# A minibinder against a GLPGLI family protein

The surface covered by the binder is built mostly from β-strands, with exposed aromatic side chains set among many lysines. It belongs to a GLPGLI family protein from an unclassified Gillisia, and the sequence may represent just one domain. The binder is a three-helix protein of 65 residues.

Target sequence: MKAIMFYLLAISGIISLQAQEIIELDPANVNYSQTTFVKTGLNEYQFKIDKEHAGKFTKNPIEYVKNNFIINKFIAEVENQDYDSYKVNFRSSKGFLNANYDRDGNLVSTFQQFKNVYMPKEIRDALYLNYTGWSVLKNKYVASGKLDQIDKAAYKIRLERGNKKQNVKLSPNNAKISGIVSN

Starting binder: VDLDAFDPDDLRKFLERARRSLAEAAGQGGVTEGEIMYDLYDIAFEYLDDDDELIRELVEAVYRQ

Backbone model:
């Protein structure tokens, strides 16, 4: 089947080093530790969150970006193309938020993943009750959002007991209010 | 992405499910990129047991193609 061969060729092309464009942003009204970001595709950009702000970002990445990233200034700085959308990856050592903006700077959708986050009581209780005797090796929080609200979320947890390991997925009972990430 | 880092059978299963998930999303209205990525990572969690960065690179490559 040529589908796997097609994916191999496409992935190889993506692995190729891409010339990075360094674009300086005005530092006004935001807590940027860097005034630069990297272009990673035609309408795709990556912004590194400074480590002094990584905790705030991890706790509530959507709210952090809404309060600390001025999307319309960014668009004005980088707009040289007729694109209908802008994709920004906000990255820290613990995880990332992908934010999709329309051409007018409205947040349309998000995706986030964070490693080894503090799990809320609901999730910890479920582990205690259903996986007694297992220890948590690591977890990942994964969530998708529409506009500024999360509509799907899960904790993907690797458990261990002696030499045995298993992966479990636990979801919060209720979709969380906009911008709330588990602690 | 280093495809040789993945078990070939696991990778094939992931790619078949990922292609089906993408086709389903394309046939539906109103599916966001975030929802698509959420589903792709869910499929990866089911079939792949590998480094988090390799999985991210694979998922993003599959989404772009």
């Amino acid at each position: 089947m040529k589908a796997i061969m097609f994916y191999l060729l496409a992935i190889s092309g993506i692995i190729s080093l891409q010339a990075q464009e360094i674009i300086e942003l005005d530092p006004a009204n935001v807590n940027y530790s860097q005034t630069t970001f990297v272009k990673t595709g035609l309408n795709e950009y990556q912004f590194k969150i400074d480590k002094e702000h990584a905790g705030k970002f991890t706790k509530n990445p959507i709210e952090y970006v809404k309060n600390n990233f001025i999307i319309n200034k960014f668009i004005a700085e980088v707009e040289n193309q007729d694109y209908d959308s802008y994709k920004v990856n906000f990255r820290s050592s613990k995880g990332f938020l992908n934010a999709n903006y329309d051409r007018d700077g409205n947040l349309v959708s998000t995706f986030q993943q964070f490693k080894n986050v503090y799990m809320p009581k609901e999730i910890r209780d479920a582990l205690y009750l259903n996986y007694t005797g297992w220890s948590v090796l690591k977890n990942k929080y994964v969530a998708s959002g529409k506009l500024d609200q999360i509509d799907k979320a899960a904790y993907k947890i690797r458990l261990e007991r002696g030499n045995k390991k298993q992966n479990v997925k636990l979801s919060p009972n209720n979709a969380k209010i906009s911008g709330i990430v588990s602690n | 992405v280093d495809l040789d880092a993945f078990d070939p059978d696991d990778l094939r299963k992931f790619l078949e499910r990922a292609r089906r998930s993408l086709a389903e999303a394309a046939g539906q209205g109103g599916v966001t990129e975030g929802e698509i990525m959420y589903d792709l990572y869910d499929i990866a969690f089911e079939y792949l047991d590998d480094d988090d960065e390799l999985i991210r690179e694979l998922v993003e490559a599959v989404y772009r193609q």

All structures and binding changes here are computational predictions, not experimental observations. Each design alters the binder only and is compared with the current lead, initially the starting binder.

## Design 1

Asparagine goes in place of Asp39, and lysine in place of both Arg56 and Arg64. Asp39 and Arg64 form salt bridges with the target's Lys152 and Glu44, respectively, while Arg56 rests on its Phe96.

The changes are predicted to be tolerated, and the lead stays. Both lysines keep the arginines' contacts, but neutral Asn39 only grazes Lys152, suggesting that this bridge is dispensable.

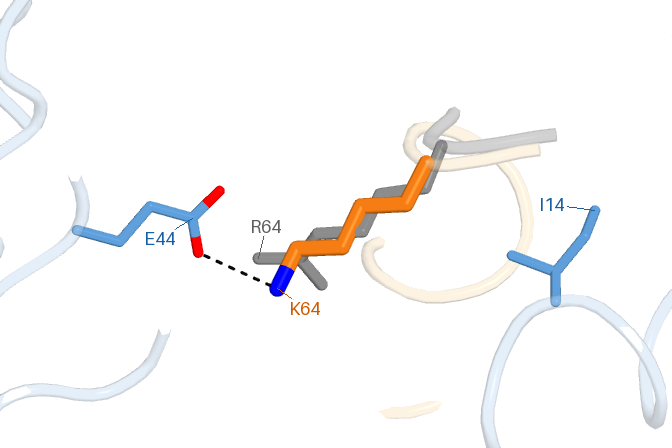
Lysine in place of Arg64 near target Ile14 and Glu44, with the old side chain gray, the new one orange and target residues blue. Only one of the repeated predictions is pictured each time, with dashes for its possible hydrogen bonds; only those that persist from model to model count as bonds in the text.

## Design 2

This design has isoleucine in place of Leu3, proline in place of Glu33 and methionine in place of Tyr38. Leu3 has no steady partner. In helix 2, Glu33 pairs with target Lys87 and hydrogen-bonds to Asn100, while Tyr38 covers the target's Phe111, Val142, Ala143, Ser144, Lys152 and Ala153.

It is a poorer predicted binder and is set aside. Ile3 barely reaches the target. Pro33 loses both polar bonds, and the binder's Asp39 loses its bridge. Met38 touches the same residues, though a flexible chain may fill the patch less well than a ring.

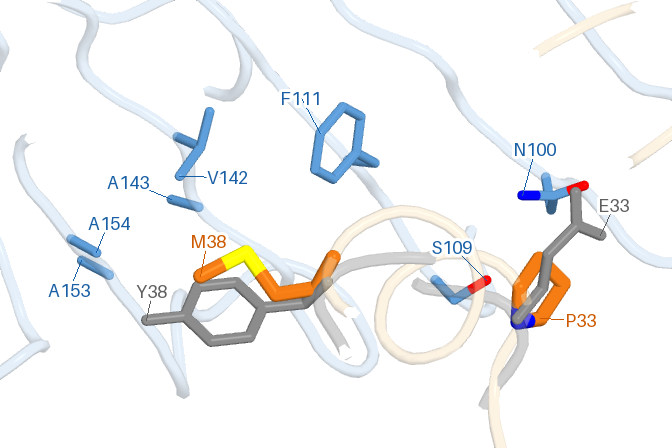
Methionine in place of Tyr38 and proline in place of Glu33, with target Asn100, Phe111 and Val142.

## Design 3

Helix 1 receives glutamine in place of both Leu15, which leans on target Tyr7, and Arg19, which makes no lasting contact.

Affinity is expected to stay about the same, so the lead is unchanged. Gln15 only brushes Tyr7 and Gln19 finds no partner, so this hydrophobic contact probably contributes little.

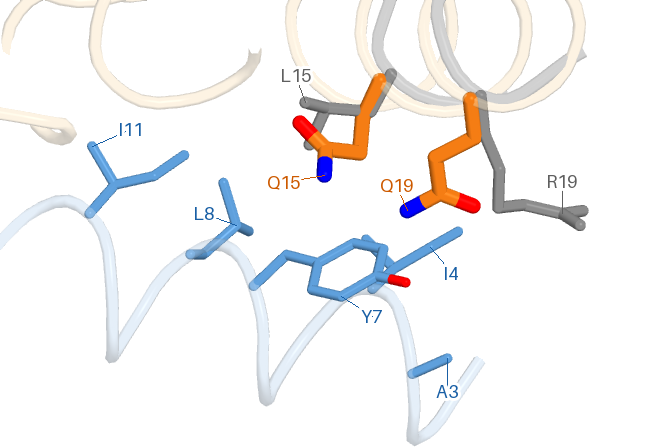
Glutamines in place of Leu15 and Arg19, with target Tyr7, Leu8 and Ile11.

## Design 4

Serine stands in place of Glu33, the partner of target Lys87 and Asn100, and glutamate in place of Phe45, which lies against target Lys156, Asn167 and Val168.

The pair is predicted to be tolerated, without displacing the lead. In a shifted pose, Ser33 hydrogen-bonds to target Ser109, and Glu45 bridges to target Lys140 and Lys156. These new polar bonds may offset the lost contacts.

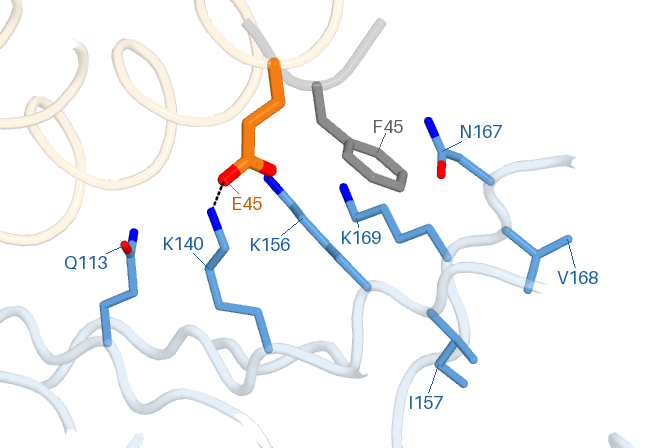
Glutamate in place of Phe45, with target Lys140, Lys156, Asn167 and Val168.

## Design 5

The changes are histidine in place of Glu35 and phenylalanine in place of Leu58. Glu35 sits between attraction to target Lys146 and repulsion from target Asp151; Leu58, in helix 3, has no steady target contact.

Together they are predicted to impair binding and are dropped. His35 hydrogen-bonds to Asp151 and Phe58 reaches target Ile11, but the binder's Thr32, Tyr41 and Phe45 each lose a contact. The added bulk may disturb how helix 2 sits.

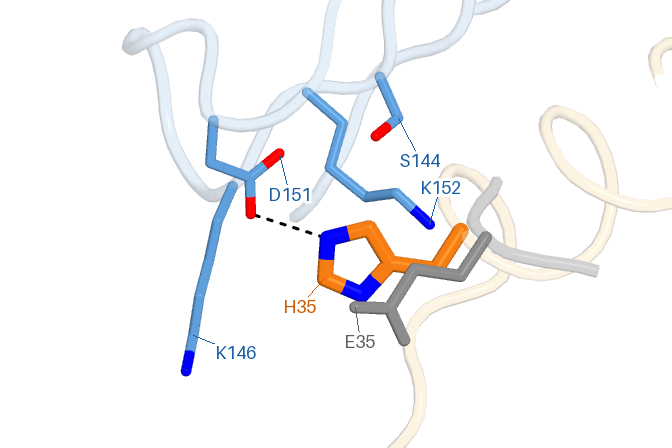
Histidine in place of Glu35, with target Ser144, Lys146, Asp151 and Lys152.

## Design 6

Here histidine is in place of Tyr38, leucine in place of Asp39 and glutamate in place of Asp52. Tyr38 covers the patch around target Val142, and the aspartates pair with target Lys152 and Lys140, respectively.

The combination is predicted to be severely damaging and is discarded. No reliable pose emerges, so contacts cannot explain it. A smaller, more polar ring on a largely nonpolar patch is one plausible cause.

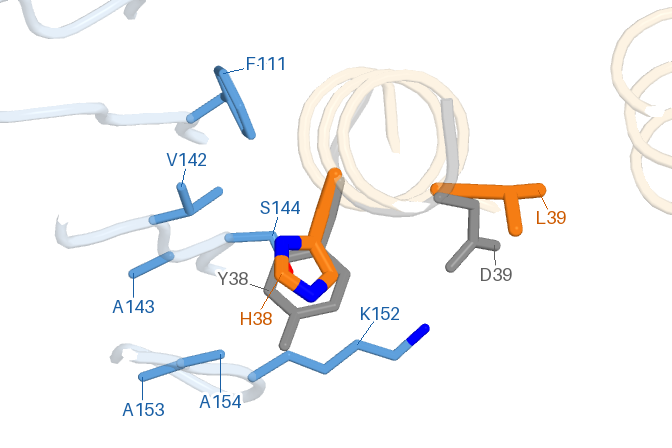
Histidine in place of Tyr38 and leucine in place of Asp39, overlaid on the earlier pose with target Phe111, Val142 and Lys152.

## Design 7

Glycine goes in place of Asp42, which bridges to target Lys156 and Lys169, and lysine in place of Arg64, the partner of target Glu44.

Predicted binding hardly moves, and the lead remains. Lys64 keeps its bridge, while Gly42 makes no steady contact. Exposed salt bridges compete with water, which may be why losing these two costs so little.

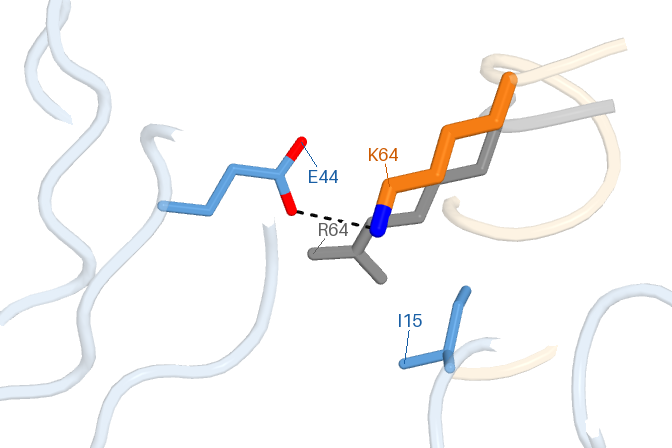
Lysine in place of Arg64, with target Ile15 and Glu44.

## Design 8

Helix 2 takes phenylalanine in place of Met37 and histidine in place of Tyr41. Both old residues press on target Phe111; Tyr41 also touches target Gln113 and has a backbone hydrogen bond with Lys156.

The pair is predicted to improve binding and becomes the current lead. The pose shifts, with both new rings on Phe111. His41 keeps the hydrogen bond but leaves Gln113. Its smaller ring may let the helix settle better, although neither change is tested alone.

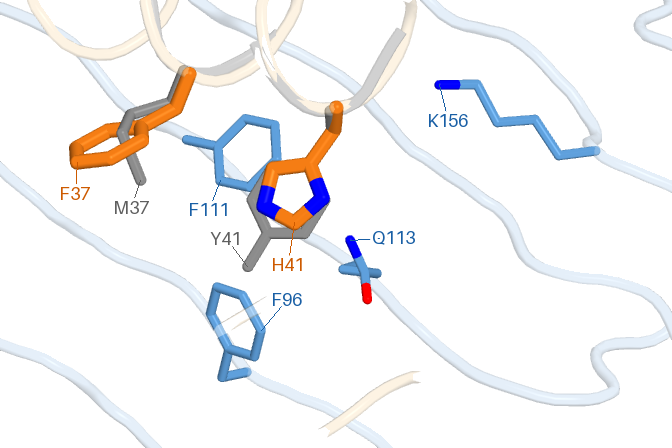
Histidine in place of Tyr41 and phenylalanine in place of Met37, with target Phe111, Gln113 and Lys156.

## Design 9

Methionine returns in place of Phe37, on target Phe111. Tryptophan goes in place of Phe45, which now lies against target Lys156, Asn167, Val168 and Lys169.

This is expected to enhance affinity, and both changes enter the lead. Met37 and Trp45 keep the same partners, but the larger indole may cover more of the lysines' hydrocarbon stems. As the pose shifts, the binder's Gly34 gains a backbone hydrogen bond with target Ser109, while its Asp49 loses a bridge to target Arg158.

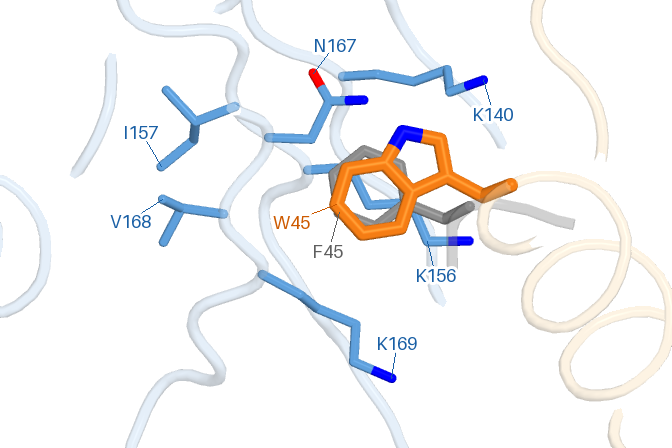
Tryptophan in place of Phe45, with target Lys156, Asn167, Val168 and Lys169.

## Design 10

Alanine is in place of Glu35, between target Lys146 and Asp151, and phenylalanine in place of Trp45, beside target Lys156 and Val168.

The changes are predicted to be neutral overall and are not kept. The pose shifts, Phe45 retains the tryptophan's partners, and Ala35 barely meets target Ser144 and Lys152. Losing both an attraction and a repulsion may even out, or a gain at one position may hide a loss at the other.

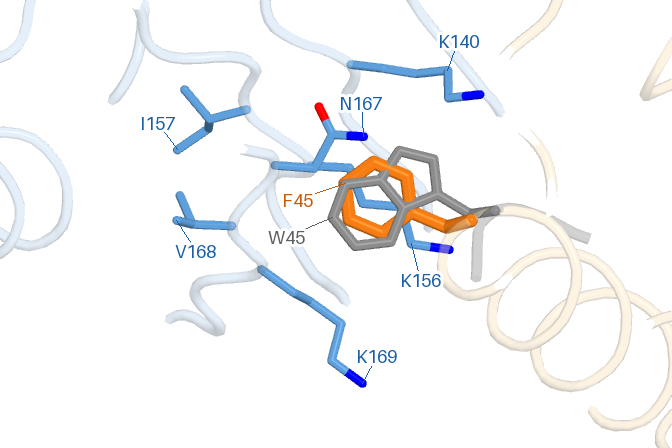
Phenylalanine in place of Trp45, with target Lys156, Asn167, Val168 and Lys169.

## Design 11

This design puts tyrosine in place of Glu33, which contacts target Lys87 and Asn100, and glycine in place of Asp52, which bridges from helix 3 to target Lys140.

It is predicted to destabilize the complex greatly, so the lead stands. Tyr33 hydrogen-bonds to target Asn98 in a shifted pose, both salt bridges vanish, and the binder's Arg56 leaves target Phe96. Glycine may also weaken helix 3.

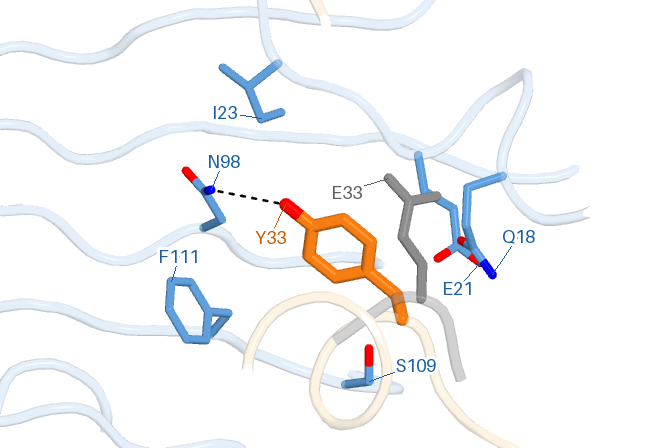
Tyrosine in place of Glu33, with the old binder overlaid on the new pose, near target Asn98, Ser109 and Phe111.

## Design 12

Three rings change: phenylalanine in place of Tyr38, tyrosine in place of His41 and phenylalanine in place of Trp45. The old rings lie on the target's Val142 patch, Phe111 and the Lys156 region, respectively.

The result is a far poorer predicted binder and is not kept. Each ring retains its partners, and Tyr41 regains target Gln113, but the binder's Gly34 loses its bond with target Ser109. Such modest differences do not explain so large a drop.

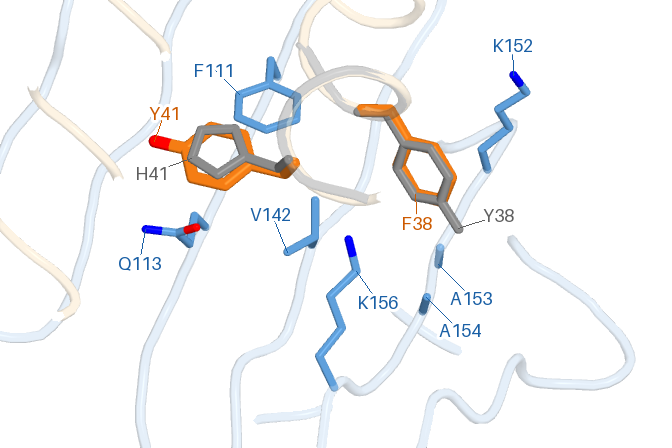
Phenylalanine in place of Tyr38 and tyrosine in place of His41, with the old binder overlaid on the new pose, near target Phe111, Gln113 and Val142.

## Design 13

Phenylalanine goes in place of both Met37 and Tyr38, which share target Phe111, and aspartate in place of Glu53, which bridges to target Arg91.

All three together are predicted to be tolerated, leaving the lead as it is. Phe37 stays on Phe111, Phe38 trades it for target Ala154, and the shorter Asp53 loses its bridge. The hydroxyl of Tyr38 appears unnecessary in this setting.

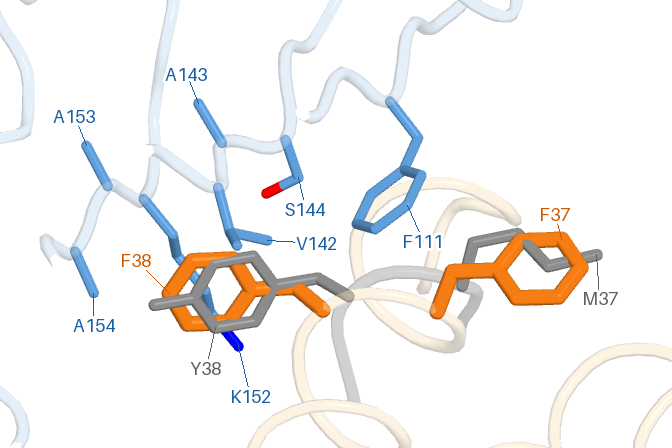
Phenylalanines in place of Tyr38 and Met37, with target Phe111, Val142 and Ala154.

## Design 14

The changes are alanine in place of Thr32, aspartate in place of Glu35 and phenylalanine in place of Glu60. Thr32, in a loop, touches target Ser109 and Lys146; Glu35 pairs with that lysine; Glu60 hydrogen-bonds to target Asn98.

They are expected to reduce affinity sharply and are discarded. The pose shifts, and neither Ala32 nor Phe60 holds a contact. Asp35 keeps the bridge and bonds to target Ser144, but remains near target Asp151. Losing two polar anchors may be the main cost.

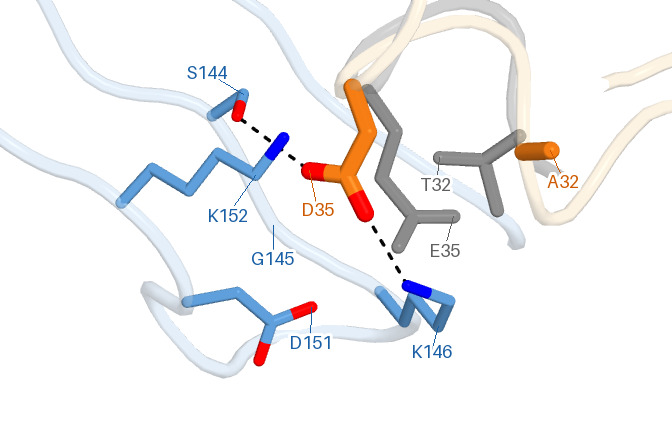
Aspartate in place of Glu35 and alanine in place of Thr32, with the old binder overlaid on the new pose, near target Ser144, Lys146 and Asp151.

## Design 15

Helix 1 takes alanine in place of Ser21 and arginine in place of Gly27, neither of which steadily touches the target. Alanine also goes in place of Glu35, between target Lys146 and Asp151.

The set is predicted to be advantageous and becomes the current lead. Ala21 and Arg27 make no steady contact, and Ala35 only skims target Ser144 and Lys152. All three favor a helix more than their predecessors, and Ala35 removes a repulsion along with a bridge. Either effect could contribute.

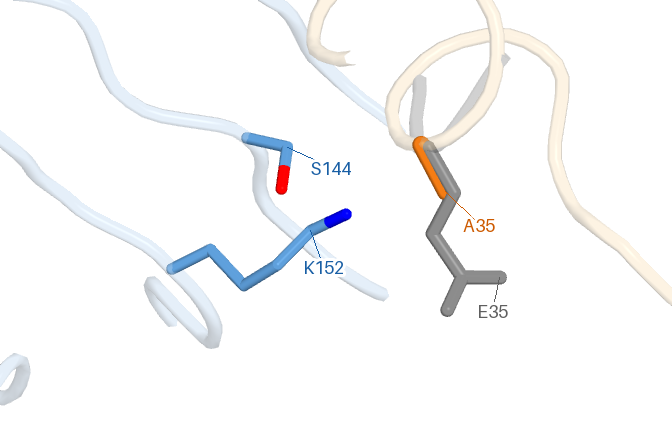
Alanine in place of Glu35, with the old binder overlaid on the new pose, near target Ser144 and Lys152.

## Design 16

Phenylalanine goes in place of Tyr38, on the target's Val142 patch, and tyrosine in place of His41, on target Phe111.

The pair is predicted to impair binding and is dropped. Phe38 keeps its partners and Tyr41 adds contacts with target Gln113 and Lys156, but the binder's Glu60 loses a bridge to target Lys87. Since Phe38 is tolerated in design 13, this result and design 12 suggest a preference for histidine at position 41.

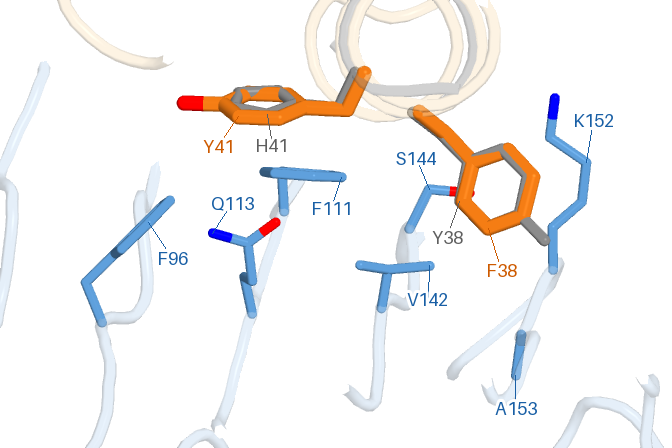
Phenylalanine in place of Tyr38 and tyrosine in place of His41, with target Phe111, Gln113 and Val142.

## Design 17

Glutamate stands in place of Met37, on target Phe111, and leucine in place of Trp45, which spans target Lys156 and Asn167 through Lys169.

These changes are predicted to destabilize the complex and are not kept. In a shifted pose, Glu37 bridges to target Lys87, while the binder's Glu33 loses its bond with target Asn100. Leu45 contacts only target Lys140 and Lys156. A charge against Phe111 and reduced coverage at position 45 could both be costly.

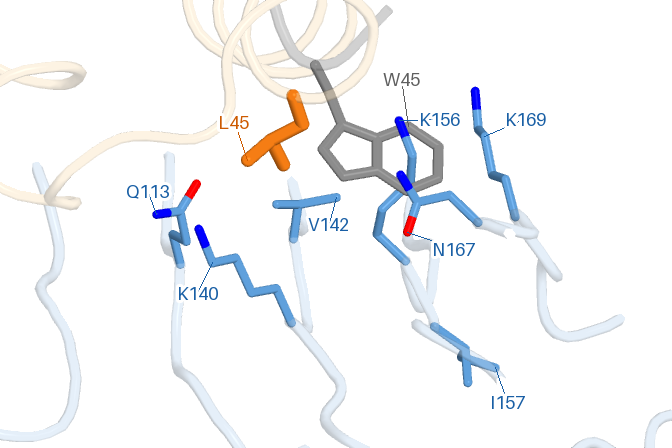
Leucine in place of Trp45, with target Lys140, Lys156, Asn167 and Lys169.

## What this target wants

Design 15 is the best overall, a far better predicted binder than the start, with a confidently modelled interface. It carries forward Ala21, Arg27, Ala35, His41 and Trp45.

Final binder: VDLDAFDPDDLRKFLERARRALAEAARQGGVTEGAIMYDLHDIAWEYLDDDDELIRELVEAVYRQ

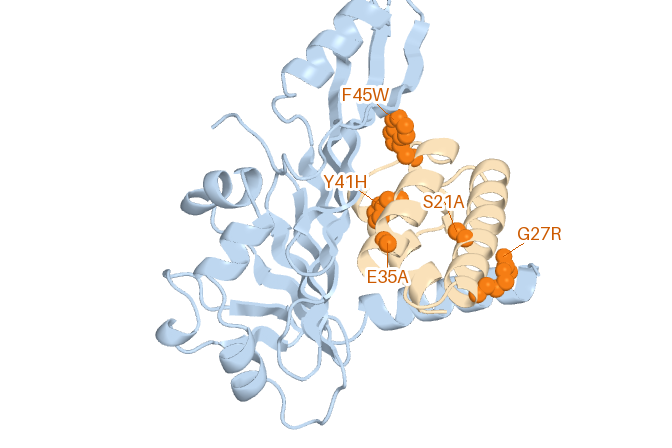
The final complex, with the target pale blue, the binder pale orange and side chains that differ from the start as orange spheres.

The predictions favor a binder whose second helix lays nonpolar and aromatic side chains across the target's strands. Position 37 suits methionine or phenylalanine against target Phe111, with histidine beside it at 41. Position 38 suits tyrosine, or in some settings phenylalanine, over the target's Val142 patch. Tryptophan at 45 is favored against target Lys156 through to the neighboring Asn167–Lys169 stretch, and alanine is enough at 35.

Around this core, the favored design keeps Thr32 on target Ser109, Glu33 and Glu60 by target Lys87, and Asp52 at target Lys140. The bridges from binder positions 39 and 42 appear more expendable, and position 64 accepts lysine or arginine.

The predictions argue against methionine or histidine at 38, a return to tyrosine at 41, proline or tyrosine at 33, glutamate at 37, leucine at 45 and glycine at 52. Each appears only alongside other changes, so these are cautions about combinations more than verdicts on single residues.